# Editing a minibinder against a bacterial deaminase-reductase domain protein

The starting design is a 65-residue minibinder that lays its second helix and the preceding loop against the target, a bacterial bifunctional deaminase-reductase C-terminal domain-containing protein.

Target sequence: MTSPENCSMMEEGDSSILEWLTPPEAAERWVTLKAAATLDGKIATKTGESQWITSPNARKLGHWLRNTHDAILVGINTVLADNPALTTRGIPEGRHPVRVVLDSYGRLPENSRLLAEDGVSVFVATGRDAQNDGFCERPHVTVLQATTVRPELSWVLDQLAERGHRKVLIEGGSQLHASALVANLPNRLVLFLAPKVIGGQAALGWCGEWGAEGLADTTRWSIRTHQSVGEDLMIVADYLT

Starting binder sequence: SRARAEFERAKAEYEQFEAGLKAAGVRSRDNRELSEKQFLLLFKKQNAEQRLKDAEREAERRRGR

A model of the two together, with the target as the first chain:
């Protein structure tokens, strides 16, 4: 009847918080989309400042997400803006996911931190016309070159699954999140909301460039839990099919 | 203080869990439930430690320093 609709019945500080941040054991394939944003949905200021939107507490849970997924996938604009290492830190006996960059046009700098040779494979998904010669001497780097000008994200996920990387964490940015949502690919959204407001049309949101033209065209989600994490609010939602 | 008691409790729980894993010769990496428990206890300890530091900082400010 009406019992599961009352979010006030959800437990705060519950030992189950990590269950929501771990792919279901039974799932053969899984996609989590994680975003960290201000109350007004922004991931950076209009000048590009983005570190740090959320608290250290939320960032530690972000590392748990990396620890429980086979692969972490980011878009090229996130790499160009932040030069992330995409490693797992602060987890006892933790595991690094393989690192995946969606880079349709071959813009990934050769000195990017995520390209480090540290025992973890790196995948660079590129389009048909991208020139990929800069990685030929890096045996840990695999270029997944699509036959299309821009790789279909579902195709990238299939390539990863064929290689045993079936649980994928998408960690930004704005355009990649939009591409994933348009294709109905994420099973779960994990959103960390910081008690800040950036404002401004030029400041990037956590979900960019598509837009439902009417409410009937929106993606639909079931909010499963919301919990305080330090100063932030964590929301977990599952995709409605 | 309440913050200190909370931190000491969380620290003891984490250390007891770690000692149990070591005594049993078990790696948390090889068992999902143990890995989740291990990190949860560490997360609680670190959060309690931060709350203690914040409380000590606030008390120092009230003393006019």
């Amino acid at each position: 009847m009406t019992s599961p609709e009352n979010c006030s019945m959800m437990e705060e500080g519950d030992s189950s918080i990590l269950e929501w941040l771990t792919p279901p054991e039974a799932a053969e394939r899984w996609v989590t989309l994680k975003a960290a944003a201000t109350l007004d949905g922004k991931i950076a200021t209009k000048t590009g400042e983005s570190q740090w939107i959320t608290s250290p507490n939320a960032r530690k849970l972000g590392h748990w997400l990396r620890n429980t997924h086979d692969a972490i996938l980011v878009g090229i604009n996130t790499v160009l803006a932040d030069n992330p290492a995409l490693t797992t830190r602060g987890i006892p006996e933790g595991r690094h996911p393989v690192r995946v960059v969606l880079d349709s046009y071959g813009r990934l700098p050769e000195n990017s931190r995520l390209l480090a040779e540290d025992g973890v494979s790196v995948f660079v998904a590129t389009g048909r016309d991208a020139q990929n010669d800069g990685f030929c001497e890096r045996p840990h780097v695999t270029v997944l070159q699509a036959t299309t000008v821009r790789p279909e994200l579902s195709w990238v996920l299939d390539q990863l699954a064929e290689r045993g990387h079936r649980k994928v964490l998408i960690e930004g940015g704005s355009q990649l999140h939009a591409s994933a949502l348009v294709a109905n690919l994420p099973n779960r959204l994990v959103l960390f909301l910081a008690p800040k407001v950036i404002g401004g049309q030029a400041a990037l949101g956590w979900c960019g460039e598509w837009g439902a033209e009417g409410l009937a065209d929106t993606t639909r989600w079931s909010i499963r839990t919301h919990q305080s994490v330090g100063e932030d609010l964590m929301i977990v939602a599952d995709y409605l099919t | 203080s309440r913050a200190r008691a909370e931190f000491e409790r969380a620290k003891a729980e984490y250390e007891q869990f770690e000692a149990g894993l070591k005594a049993a010769g078990v790696r948390s990496r090889d068992n999902r439930e143990l890995s989740e428990k291990q990190f949860l206890l560490l997360f609680k300890k670190q959060n309690a430690e931060q709350r203690l530091k914040d409380a000590e900082r606030e008390a120092e400010r009230r003393r006019g320093r």

Binder F39 sits among target L18, K60, W64 and I91, with binder F43 nearby against target N57, K60 and L61. In the binder's loop, S28 and R29 hydrogen-bond to the target loop around E93.

All structures and outcomes here are computed predictions, not laboratory measurements. Each variant edits the binder and is compared with the reference, the best design so far.

## E36N

E36N leaves predicted binding about the same and is not kept. The glutamate on the second helix rests against target W64. Asparagine keeps that contact, adds target L18 and hydrogen-bonds to target E19, which also forms a salt bridge with binder R32. Extra contacts need not bring a gain.

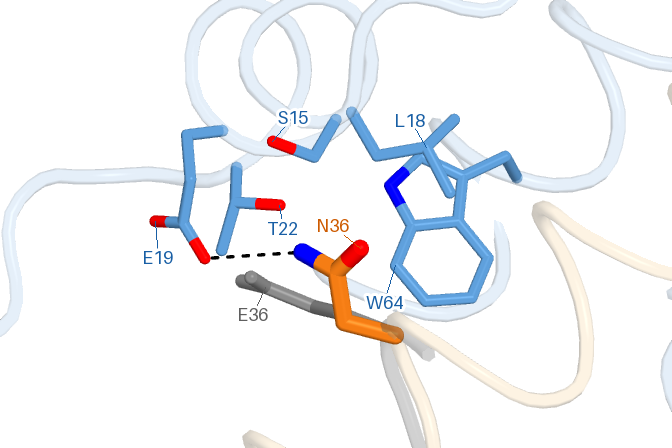
E36N near target L18, E19 and W64, with the old side chain gray, the new one orange and target residues blue. These views use one predicted model apiece and draw its polar contacts as dashes; the text goes by what most predictions agree on, which may be fewer bonds.

## Q46E

Q46E gives a predicted gain and becomes the reference. Farther along the same helix, glutamine's hydrogen bond to target K60 turns into a salt bridge. Pairing the lysine with a similarly sized but negative side chain is the likely benefit. Binder F39 also reaches target L61, while binder R32 loses its hydrogen bond to the backbone of target P23.

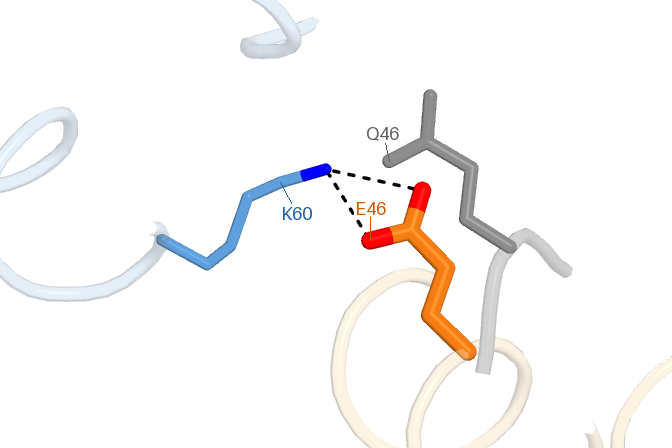
Q46E beside target K60.

## L42K

With L42K the modelled interface deteriorates, so leucine stays. It packs against target P92, whereas lysine finds no lasting partner. The binder shifts, and its S28 and R29 lose their backbone hydrogen bonds to target E93. Nonpolar contact with the proline ring probably helps hold the neighboring loops together.

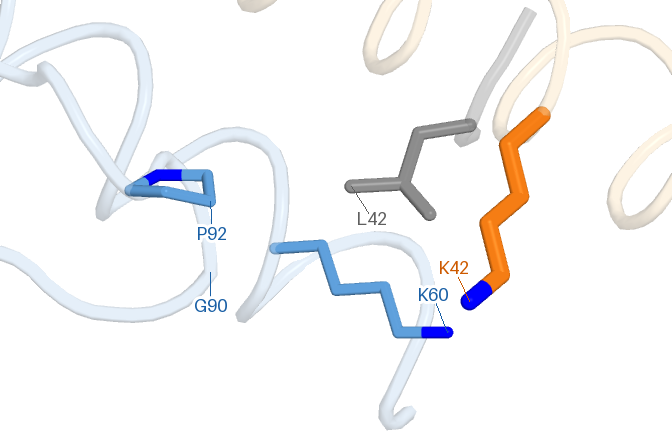
L42K with target K60, G90 and P92.

## F39D

F39D causes a large predicted loss and is dropped. Phenylalanine nestles among target L18, K60, L61, W64 and I91; with aspartate, the binder cannot be placed reliably. A short, charged side chain would leave this largely hydrophobic site unfilled and be costly to bury.

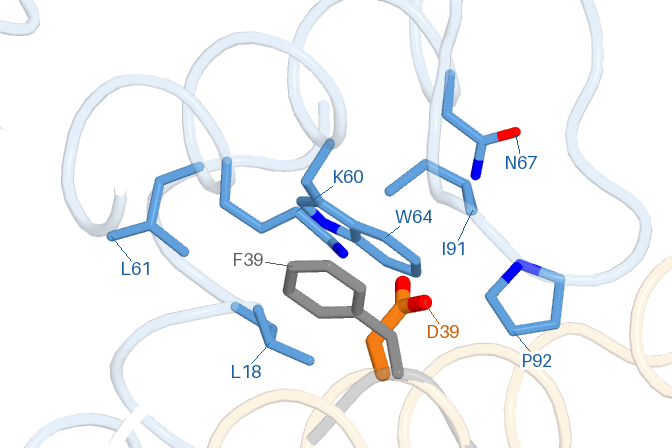
F39D laid onto the earlier design's pose, with target L18, K60, L61, W64 and I91.

## R27K

Predicted binding is essentially unchanged by R27K, and the reference stands. The loop arginine only grazes target E93, while lysine lies against it. Both are long and positive, which may make them interchangeable here.

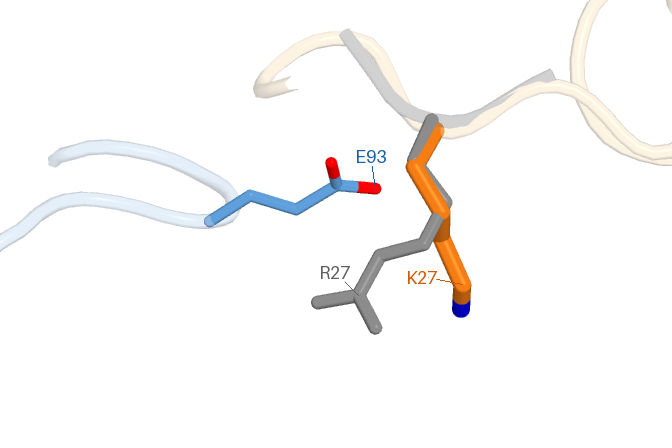
R27K beside target E93.

## E13Q

E13Q makes little difference to the modelled interface and is left behind. Neither side chain at this first-helix position keeps contact with the target, so removing the charge has no obvious interaction to disturb.

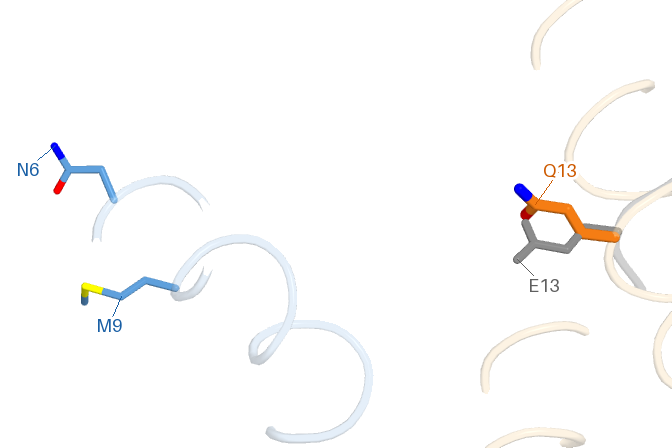
E13Q with target N6 and M9.

## K37E

Predicted binding is much weaker with K37E, which is discarded. The lysine, on the second helix, has no persistent target contact, yet the variant yields no dependable binding arrangement. The contacts do not explain this. Reversing the charge might upset the binder's own structure or its longer-range attraction to the target.

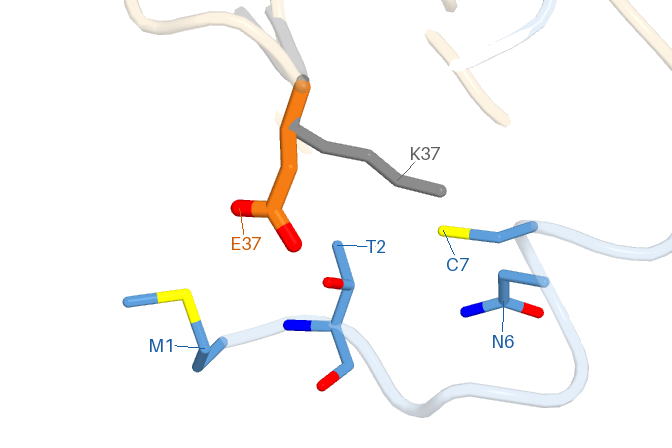
K37E laid onto the earlier design's pose, with target M1, T2, N6 and C7.

## E36R

E36R brings neither a clear predicted gain nor a loss, and is not adopted. Arginine retains glutamate's contacts with target L18 and W64 and also lies against target E19, without forming a salt bridge. An opposite charge nearby does not guarantee a useful pair.

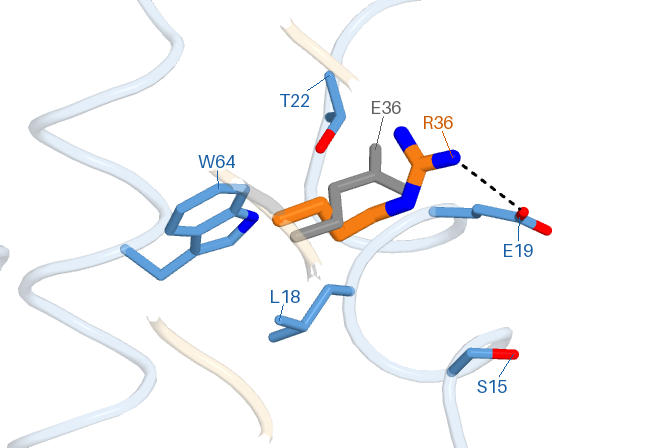
E36R near target L18, E19 and W64.

## F43H

The modelled interface deteriorates sharply with F43H, and phenylalanine is retained. Histidine still touches target N57 and K60 but no longer L61. Its ring is smaller and more polar, suggesting that this position needs hydrophobic character that a ring shape alone does not supply.

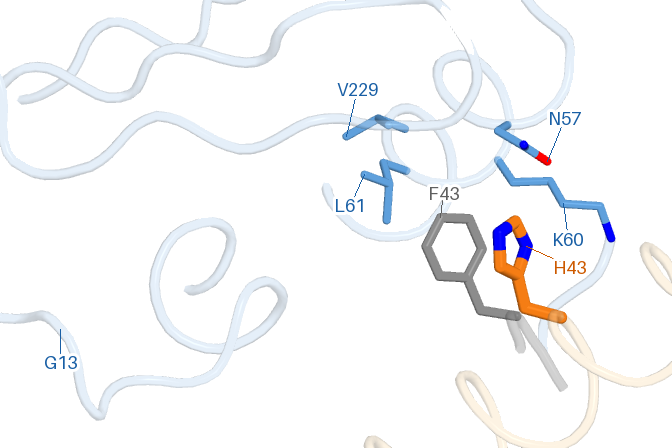
F43H with target N57, K60 and L61.

## Q38H+L40K

Q38H+L40K makes predicted binding stronger, and both edits enter the reference. On the second helix, histidine keeps glutamine's contact with target P92 and adds E93. Lysine gives up leucine's packing on target G13, D14, S15 and L18, and only brushes M10, E11 and D14.

The binder shifts: its F39 gains target M10, its F43 leaves target L61, and its N47 loses a hydrogen bond to target N57. Lysine may suit the acidic surroundings, but neither edit can be credited separately.

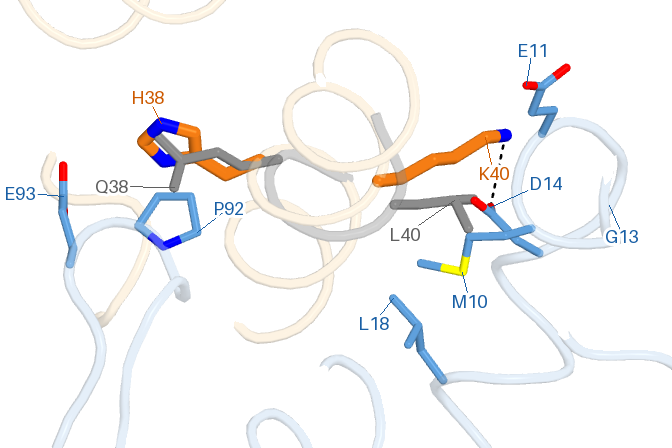
Q38H+L40K with target M10, E11, D14, P92 and E93.

## R32K+K40Q

R32K+K40Q produces a predicted loss, and neither edit is kept. At position 32, early in the second helix, arginine's packing on target T22 fades to a light touch. At position 40, glutamine skims target S16 and L18 instead of M10, E11 and D14.

Binder F39 and F43 both lose target M10, although the contacts with target L61 and N57 lost in the previous variant return. Removing a positive charge near acidic residues could matter, but the two effects are entangled.

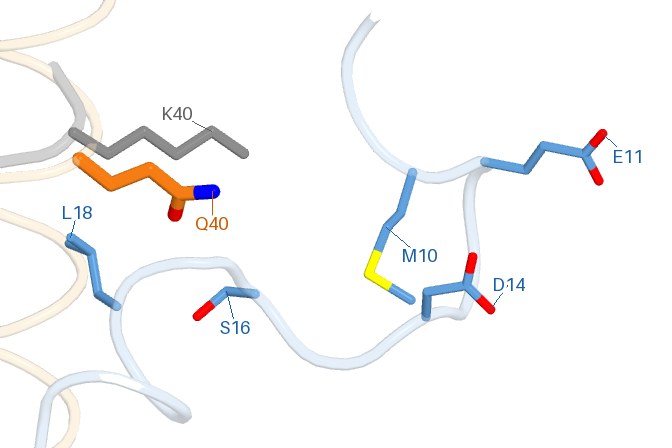
The K40Q edit with target M10, E11, D14, S16 and L18.

## R32K+F43M

Predicted binding holds roughly steady with R32K+F43M, so the reference remains. Lysine again makes only light contact, with target T22 and P23. Methionine keeps phenylalanine's contact with target M10 but loses N57 and K60.

Unlike histidine, methionine is hydrophobic, which may explain its being tolerated, though the reference has changed between those variants. The result also hints that K40Q contributes to the preceding loss, without isolating it.

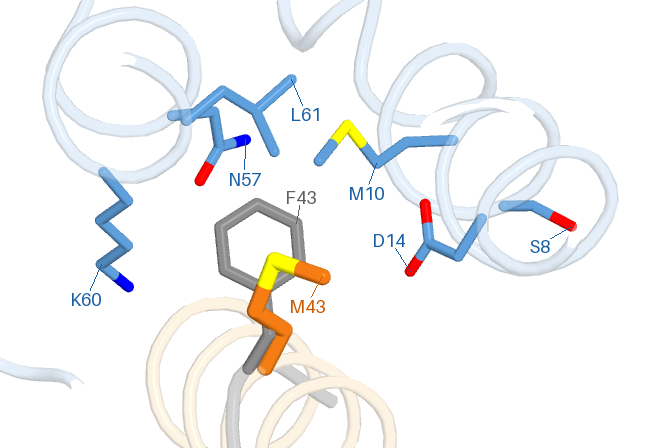
The F43M edit with target M10, N57, K60 and L61.

## F39Y

F39Y leads to a large predicted loss and is rejected. Tyrosine still packs against target L18, W64, I91 and P92, but loses M10 and trades packing on K60 for a hydrogen bond to its backbone. A salt bridge between binder R51 and target E11 also disappears. Together with F39D, this suggests that the site accommodates polar groups poorly, even a hydroxyl with a bonding partner.

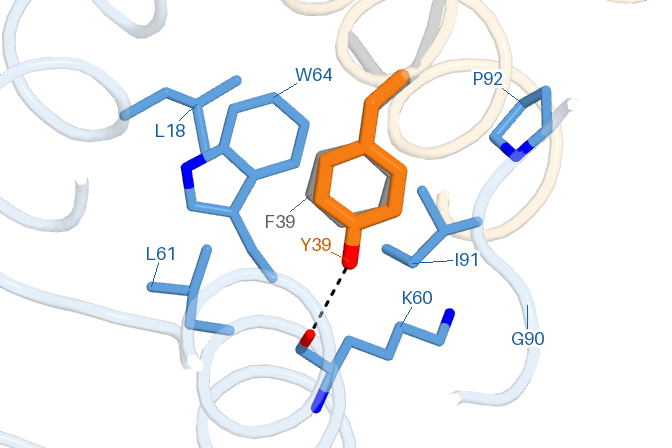
F39Y among target L18, K60, W64, I91 and P92.

## R29F

With R29F, predicted binding becomes far weaker, and arginine stays. This loop residue packs against target E93 and R95 and makes a backbone hydrogen bond to E93. Phenylalanine keeps only R95, while binder contacts with target M10 and E11 are lost elsewhere. Relieving the like-charge pairing with R95 apparently cannot make up for losing the hold on E93.

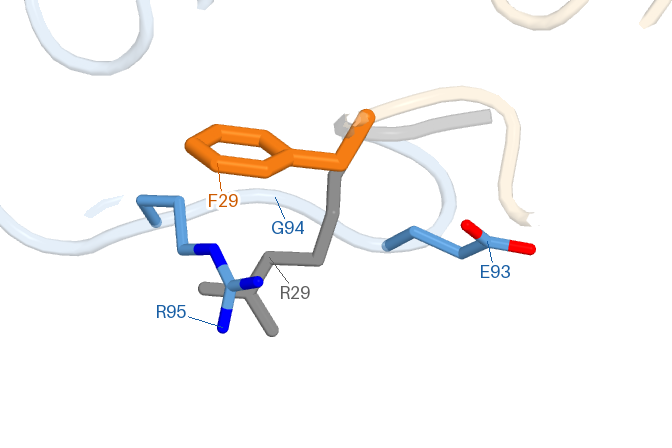
R29F beside target E93, G94 and R95.

## E6V

The modelled interface fares about equally with E6V, which is not carried forward. Neither residue at this first-helix position has a regular target partner. Binder R29 loses its packing on target R95, and binder R51 its salt bridge to target E11, so these contacts seem dispensable.

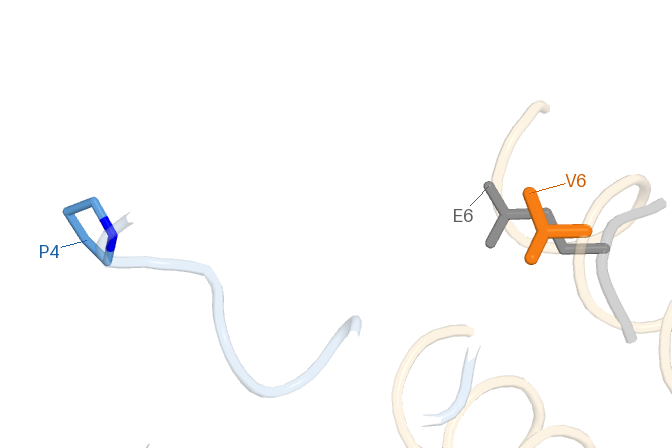
E6V with target P4.

## E36M

E36M improves the modelled interface and becomes the reference. Glutamate touches target L18 and W64 but puts a negative charge near target E19. Methionine removes that charge and packs against L18, E19, T22 and W64. Binder R32 gains a salt bridge to E19 and regains its hydrogen bond to the backbone of target P23.

Asparagine and arginine also remove the negative charge, and asparagine also allows that salt bridge, yet neither helps its own earlier reference. Methionine's flexible, nonpolar side chain is therefore the likelier advantage.

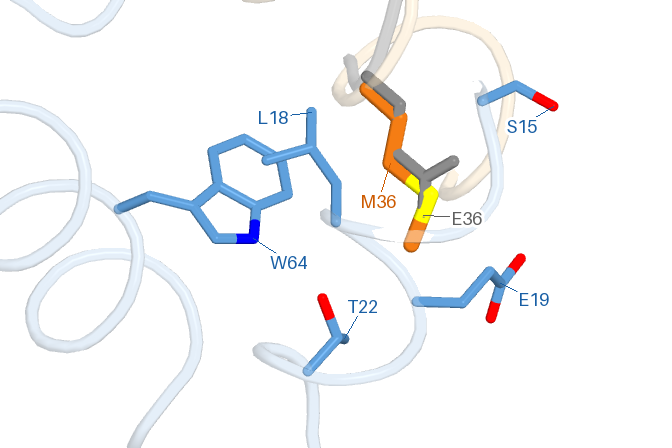
E36M near target L18, E19, T22 and W64.

## The final design

The best design carries E36M+Q38H+L40K+Q46E. Its predicted binding is much stronger than the starting design's, and its interface is modelled with confidence.

Final binder sequence: SRARAEFERAKAEYEQFEAGLKAAGVRSRDNRELSMKHFKLLFKKENAEQRLKDAEREAERRRGR

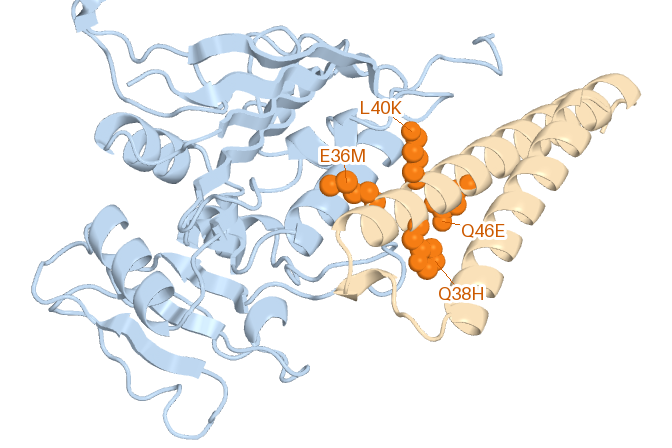
The whole final complex, with the target pale blue, the binder pale orange and side chains that differ from the start as orange spheres.

## What this target wants from a binder

The predictions favor a hydrophobic face on the second helix. Phenylalanine at binder position 39 fills the site around target L18, L61, W64 and I91. Around it, methionine at 36 covers target L18 and W64, leucine at 42 meets target P92, and position 43 suits phenylalanine or possibly methionine.

At the edges, they favor glutamate at binder position 46 opposite target K60, and arginine at 29 holding target E93 alongside binder S28. Histidine at 38 and lysine at 40 are supported as a pair.

They disfavor polar replacements at binder positions 39, 42 and 43, phenylalanine at 29, and the R32K+K40Q combination. Glutamate at 37 is also best avoided, even though the original lysine makes no lasting contact with the target.